Changes to a minibinder against a DUF3077 domain-containing protein

The binder covered a surface of the DUF3077 domain-containing protein formed by several strands, their adjoining loops and one side of a helix. Nonpolar side chains were interspersed there with polar and charged ones. The binder, a 64-residue minibinder, lay against this surface mainly through its second helix.

Target sequence: MSRNLCLTRQCLGLVTRIECSVRPLAGDNGMWTLLFAAGMAGEQPSAIKSQGPFCGPVLAESILDSIVESLTTHGYQLADDPQIWCLHLQAQLRQMNGDRGRSGGDFQFHPEH

Starting binder sequence: MSEKEKLLKEYQEKLEEFKKIFKEKGLSPDNPKEVDAEDYELYRKYFAELADFYLFLVTFKNSN

Folding the sequences together gives this model.
Amino acid sequence: MSRNLCLTRQCLGLVTRIECSVRPLAGDNGMWTLLFAAGMAGEQPSAIKSQGPFCGPVLAESILDSIVESLTTHGYQLADDPQIWCLHLQAQLRQMNGDRGRSGGDFQFHPEH
Amino acid sequence: MSEKEKLLKEYQEKLEEFKKIFKEKGLSPDNPKEVDAEDYELYRKYFAELADFYLFLVTFKNSN
Repeated sequence: MSRNLCLTRQCLGLVTRIECSVRPLAGDNGMWTLLFAAGMAGEQPSAIKSQGPFCGPVLAESILDSIVESLTTHGYQLADDPQIWCLHLQAQLRQMNGDRGRSGGDFQFHPEH
Repeated sequence: MSEKEKLLKEYQEKLEEFKKIFKEKGLSPDNPKEVDAEDYELYRKYFAELADFYLFLVTFKNSN
């Protein structure tokens, strides 16, 4: 299942934020990915990263749990905040899905460019 | 040199540049104080870069 997390780190009133998502890749092939966005709270993300593909959600979630644990050792804490960078994460997912589809296919243009 | 090592070096160089600027201004990167808007912006940029660095570290350590 898709899963979203938000972690924050506060240092003297300045808040940085890392948002994480576990998402299935297109093609209904059992492949999953991790997506991350990092930056200052209240701004656009300054970094977006992805990991995968992984065979199955269990492996992807296990790796995410390890990453979250590592982030807490650097002062991050899980937060109840909703994601604010979901469009940026969706854009990264589209790029990953496009790269997978491009490994033998052609680029397509839409008529309303 | 691997892509991972190249990126690590780039992050370290950027963070060292911030540390030099902090030193020249007499500021602490770990204990921001009440400062003017210019120095506050410097801290903001530094902490954003540090967040990027930590994300890099934890994602590349778990990448095979």

Early in that helix, binder Tyr40 and Phe47 met target Leu14, and binder Arg44 formed a salt bridge with target Glu43. Further along, binder Ala51 and Leu55 rested on the strands, while binder Tyr54, Val58 and Asn62 faced the target helix.

All structures and binding outcomes described here were computed by a predictive model, and none was measured. Each mutant was made from, and compared with, the best design so far, called the template. All changes were in the binder.

1. Arg44Leu and Leu55Val together reduced predicted binding. In the template, Arg44 paired with target Glu43, and Leu55 lay against target Phe36, Ala38 and Lys49. Leucine cannot form a salt bridge and valine has a shorter reach, so either change may have been costly. The mutant could not be placed reliably on the target and was dropped.

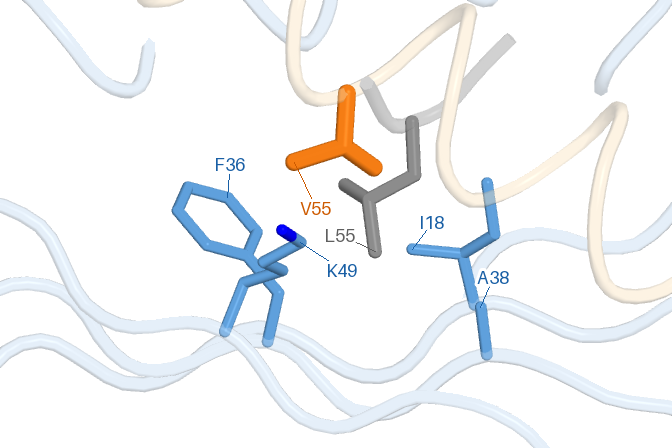
Leu55Val beside target Ile18, Phe36, Ala38 and Lys49, with the old side chain in gray, the new one in orange and target residues in blue. Only one of the repeated predictions is pictured each time, with dashes for its possible hydrogen bonds; some don't hold up in repeat predictions, and the text doesn't count them.

2. With Leu50Ala and Phe56Met, the modelled interface deteriorated. Both original residues were peripheral, Leu50 grazing target Arg9 and Phe56 grazing target Lys49. No dependable arrangement of the complex emerged, and such marginal contacts did not explain the loss. The template was retained.

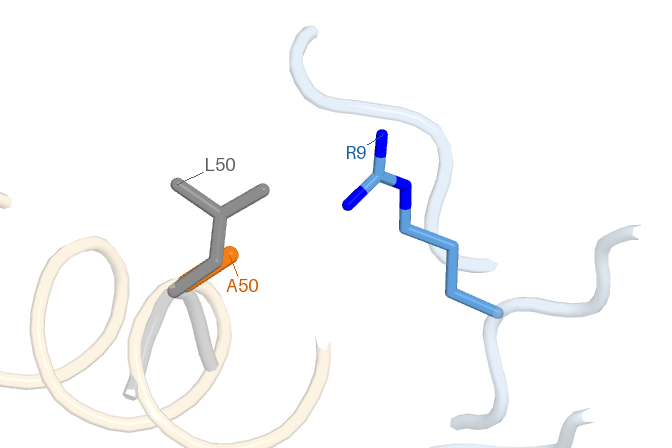
Leu50Ala near target Arg9.

3. The mutant carrying Leu50Thr and Val58Ile was inferior by the score and was discarded. Its position on the target was uncertain. Val58 had sat against Ile67, Ser70 and Leu71 of the target helix, where the extra carbon of isoleucine may have lacked room. Threonine also favors helices less than leucine does, so the change at position 50 could have contributed.

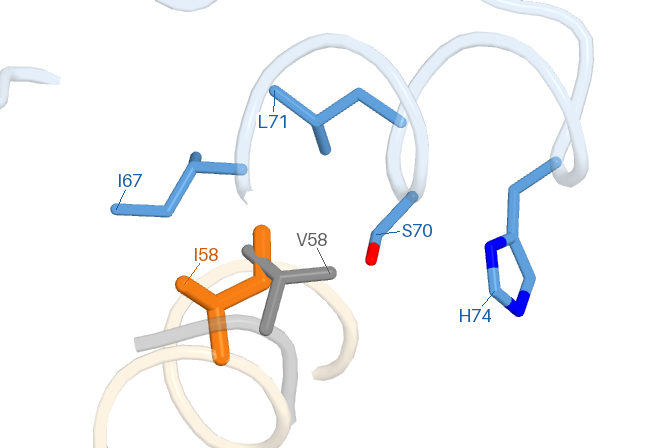
Val58Ile with target Ile67, Ser70, Leu71 and His74.

4. For Tyr54Ser with Val58His, the predicted effect was negative, and the template stayed. Serine removed the ring that had met target His74, while histidine brought a bulky polar ring to the site facing target Ile67 and Leu71. Either could have disturbed the fit against the target helix, but the mutant complex was too uncertain to show new contacts.

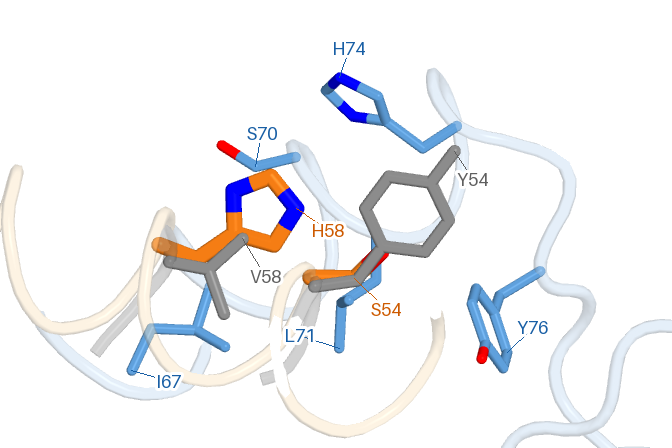
Tyr54Ser and Val58His with target Ile67, Ser70, Leu71, His74 and Tyr76.

5. Val58Ala greatly improved predicted binding. Alanine kept the contacts with target Ile67 and Leu71 but gave up the one with Ser70. Elsewhere, target Lys49 gained a hydrogen bond from binder Tyr11 and a salt bridge with binder Asp52, which released target Ser46, and binder Asn62 lost contact with target Ile67. The smaller side chain, which also suits a helix better, probably let the binder settle more comfortably. This mutant became the template.

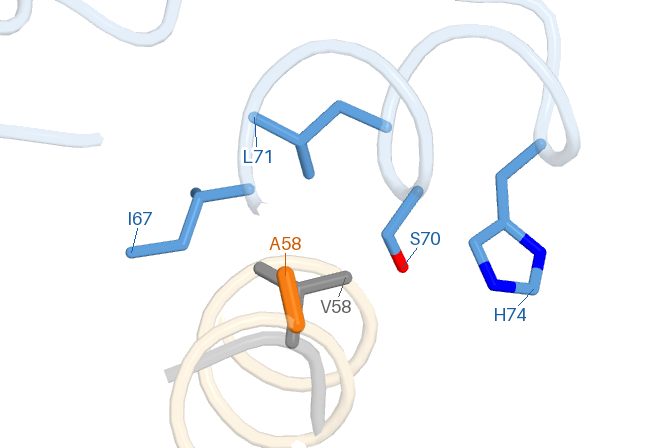
Val58Ala with target Ile67, Ser70, Leu71 and His74.

6. Ala51Leu combined with Ala58Leu had a strongly negative predicted effect and was not kept. Ala51 had touched target Thr16, and Ala58 target Ile67 and Leu71. With leucines in their place, no reliable binding geometry was found. Crowding at position 58 would agree with the earlier mutants, although the share due to position 51 could not be separated.

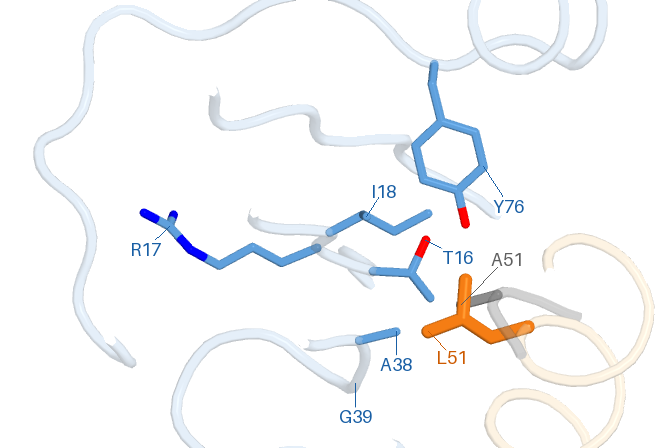
Ala51Leu among target Thr16, Arg17, Ile18, Ala38, Gly39 and Tyr76.

7. With Ala51Asn and Asn62Tyr, the modelled interface improved. Asn51 retained target Thr16, reached Ile18, and formed hydrogen bonds to target Tyr76 and the backbone of Arg17 and Gly39. An amide both donates and accepts hydrogen bonds, which plausibly suited these polar groups. Tyr62 kept its predecessor's contact with target Ile63 and hydrogen bond to Ser66, and added Ile67, but lost a backbone hydrogen bond to target Gln51. Binder Asp52 returned to target Ser46, and binder Thr59 gained target Lys49 and Ile67, while the polar links from binder Tyr11 and Asp52 to Lys49 disappeared. Both changes entered the template, their separate contributions unresolved.

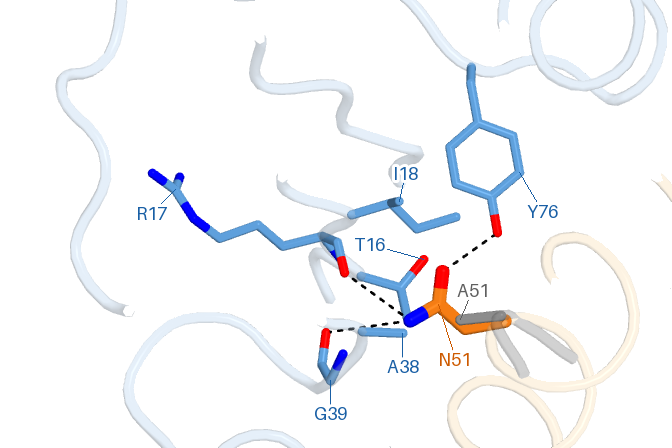
Ala51Asn among target Thr16, Arg17, Ile18, Ala38, Gly39 and Tyr76.

8. Phe47Leu with Tyr54His left predicted binding essentially unchanged. Leu47 covered target Cys11 and Leu14, as phenylalanine had. His54 stayed against target His74 and Tyr76, adding a hydrogen bond to the latter and a contact with target Arg9. Both replacements appeared to fill the old roles without net benefit, and neither was adopted.

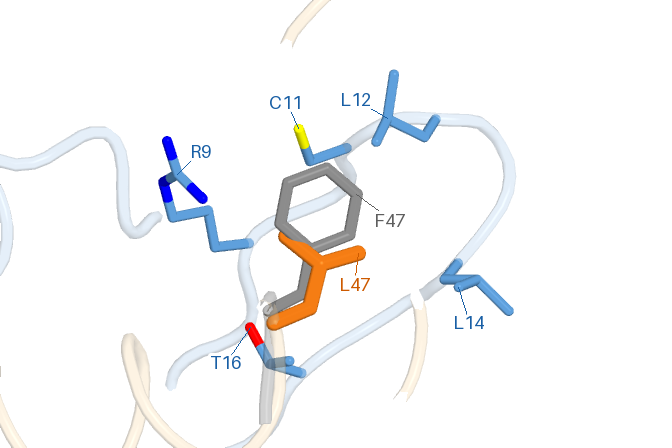
Phe47Leu with target Arg9, Cys11, Leu12, Leu14 and Thr16.

9. Phe47Asn was about level with the template by the score. Asparagine lost target Leu14 but kept Cys11 and formed a hydrogen bond to target Arg9, which binder Tyr54 now also touched. The polar gain may have offset the nonpolar loss at this mixed patch. Phe47 was retained.

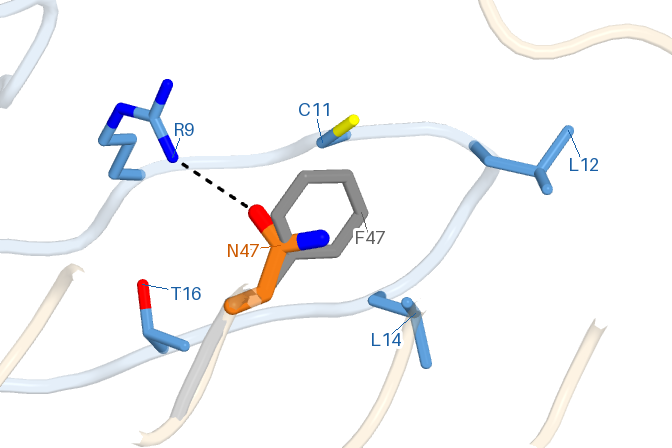
Phe47Asn with target Arg9, Cys11, Leu12, Leu14 and Thr16.

10. The predicted effect of Tyr40Trp was roughly neutral. Either ring rested on target Leu14, and binder Phe47 picked up a contact with target Leu12. The larger ring apparently found little more to cover, and the template stayed as it was.

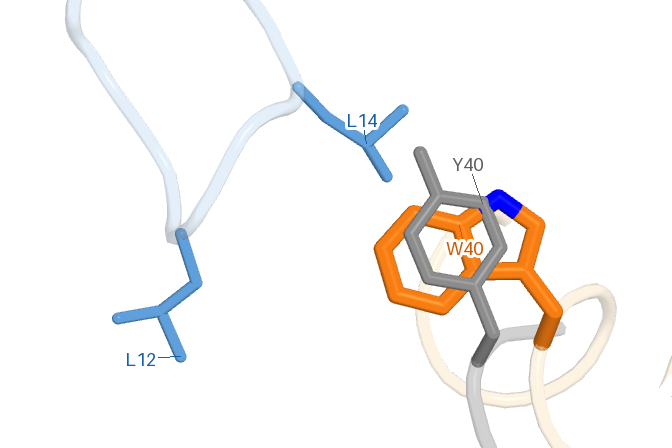
Tyr40Trp beside target Leu12 and Leu14.

11. Phe47Arg and Ser63Gly reduced predicted binding and were dropped. Arg47 kept target Cys11, lost Leu14 and brought its positive charge close to target Arg9. Because asparagine had given up Leu14 without penalty, repulsion was the likelier problem at this position. Gly63, however, also lost the serine's hydrogen bond to target Gln51. In addition, binder Tyr43 left target Leu12, and binder Tyr62 no longer bonded to target Ser66, so no single cause could be assigned.

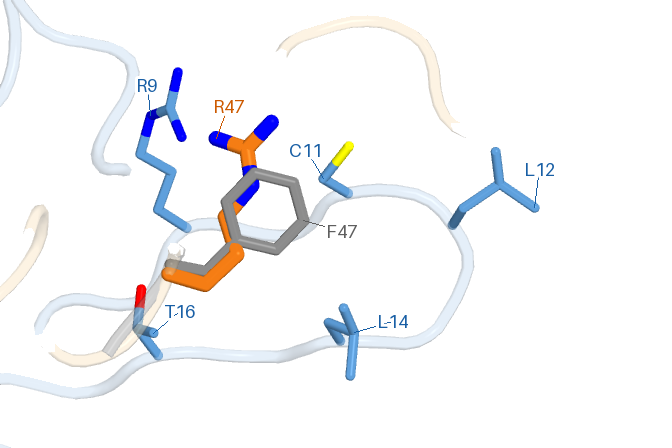
Phe47Arg with target Arg9, Cys11, Leu12, Leu14 and Thr16.

12. After Ala48Ile and Ser63His, predicted binding was about the same, and the template was kept. Isoleucine met target Met40 as alanine had. His63 only brushed target Lys49 and Gln51, without the serine's hydrogen bond, and binder Asn51 lost its bond to the backbone of target Gly39. Neither bond seemed indispensable, unless the larger side chain at position 48 compensated.

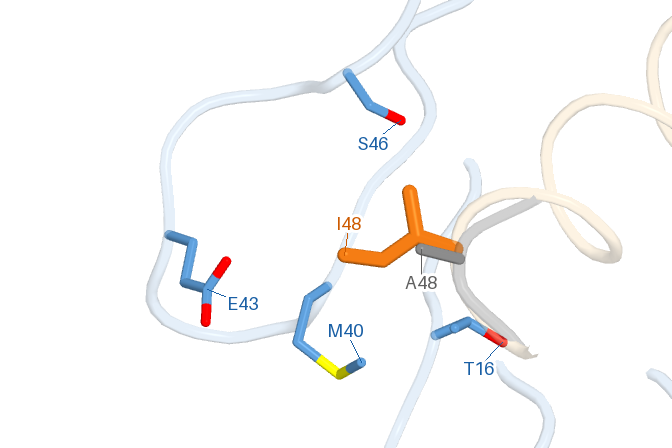
Ala48Ile with target Thr16, Met40, Glu43 and Ser46.

13. Leu55Phe caused the modelled interface to deteriorate. The ring kept leucine's contacts with target Ile18, Phe36 and Lys49 and extended to Ala38 and Ala47. Binder Asn51, however, lost target Ile18, and binder Thr59 lost target Phe36 while gaining a hydrogen bond to Lys49. The added bulk probably displaced these neighbors from the strands, outweighing its own wider contact. Leu55 stayed.

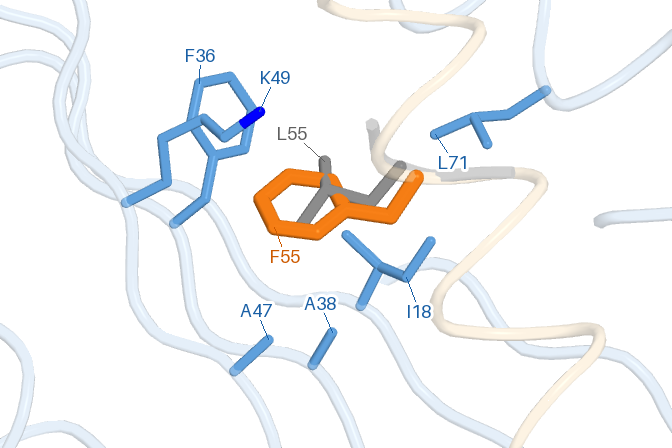
Leu55Phe among target Ile18, Phe36, Ala38, Ala47, Lys49 and Leu71.

14. The mutant with Pro32Gln and Asp52Glu was superior by the score and became the template. Glu52 preserved the hydrogen bond to target Ser46 and, being longer, also reached Ala47. In the binder loop, Pro32 had lain against target Cys11 and Leu12, whereas Gln32 only skimmed Leu12. Binder Phe47 gained target Leu12, binder Tyr54 gained target Arg9, and binder Arg44 left target Leu14. The benefit could have come from glutamate's reach, a more flexible loop, or both.

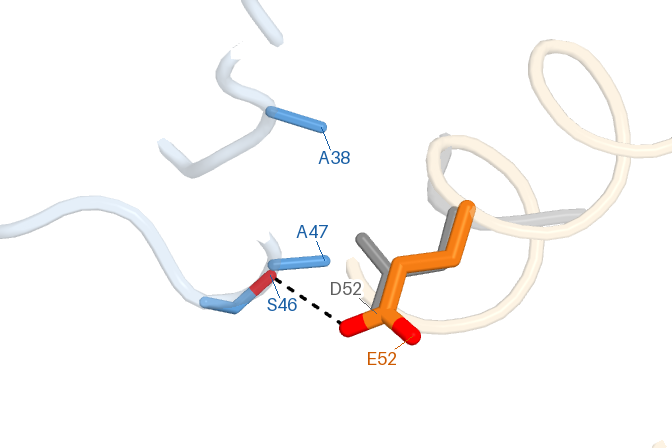
Asp52Glu beside target Ala38, Ser46 and Ala47.

15. Lys4Leu with Asn31Ser had a negative predicted effect and was set aside. Position 4, in the first helix, made no lasting target contact with either side chain, and Ser31 in the loop added only a faint one with target Leu12. Binder Arg44 regained target Leu14, and binder Asn64 bonded to the backbone of target Gly52, but hydrogen bonds from binder Tyr62 to target Ser66 and binder Ser63 to target Gln51 were lost. These distant losses may have mattered, though their link to the changes was unclear.

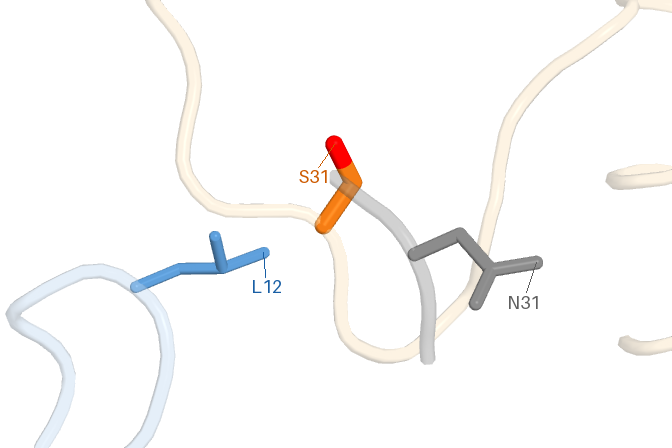
Asn31Ser near target Leu12.

16. With Leu8Glu and Glu34Ala, predicted binding was reduced, and the template was retained. Neither position touched the target consistently before or after, and binder Ser63 gained a backbone hydrogen bond to target Gln51, so the contacts did not explain the result. A charge in place of leucine may have unsettled the binder's first helix.

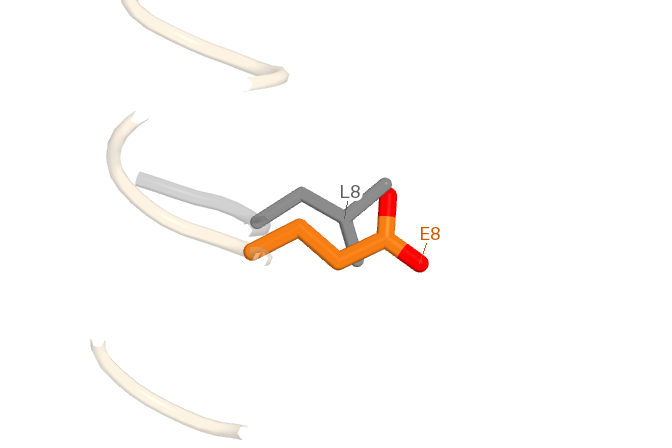
Leu8Glu in the binder, with no target residue near enough to be drawn.

The best design overall was mutant 14, which was far superior to the start by the score and had a confidently predicted interface. It carried Pro32Gln, Ala51Asn, Asp52Glu, Val58Ala and Asn62Tyr.

Final binder sequence: MSEKEKLLKEYQEKLEEFKKIFKEKGLSPDNQKEVDAEDYELYRKYFAELNEFYLFLATFKYSN

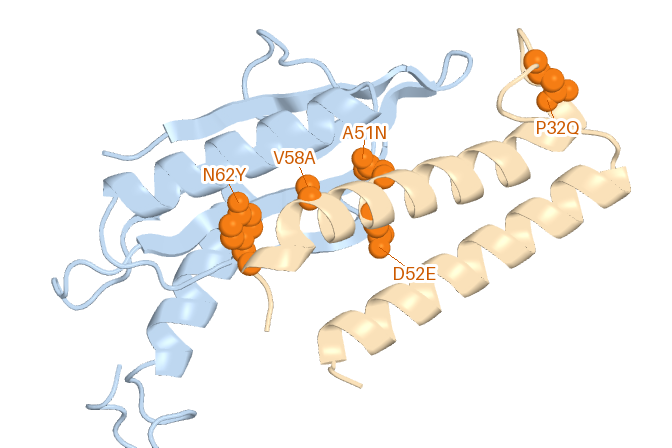
The final complex, with the target in pale blue, the binder in pale orange and side chains that differ from the start as orange spheres.

The predictions favored a binder helix spanning the target's strands and helix, with side chains sized to the available space. The clearest preference was for alanine at binder position 58, against target Ile67 and Leu71. Leucine was preferred to phenylalanine at position 55, over target Ile18 and Phe36. As a pair, the predictions favored an amide at 51, bonding to the target backbone and Tyr76, and tyrosine at 62, along target Ile63, Ser66 and Ile67. Glutamate at 52, beside target Ser46, was favored together with glutamine at 32. Binder Arg44 and Thr59 also supported the interface, while positions 40, 47, 48 and 54 tolerated alternatives. The predictions disfavored extra bulk at 55 and, on evidence from paired changes, large residues at 58, a positive charge at 47 near target Arg9, and replacement of the binder leucines at 8 and 50, although these made little or no target contact.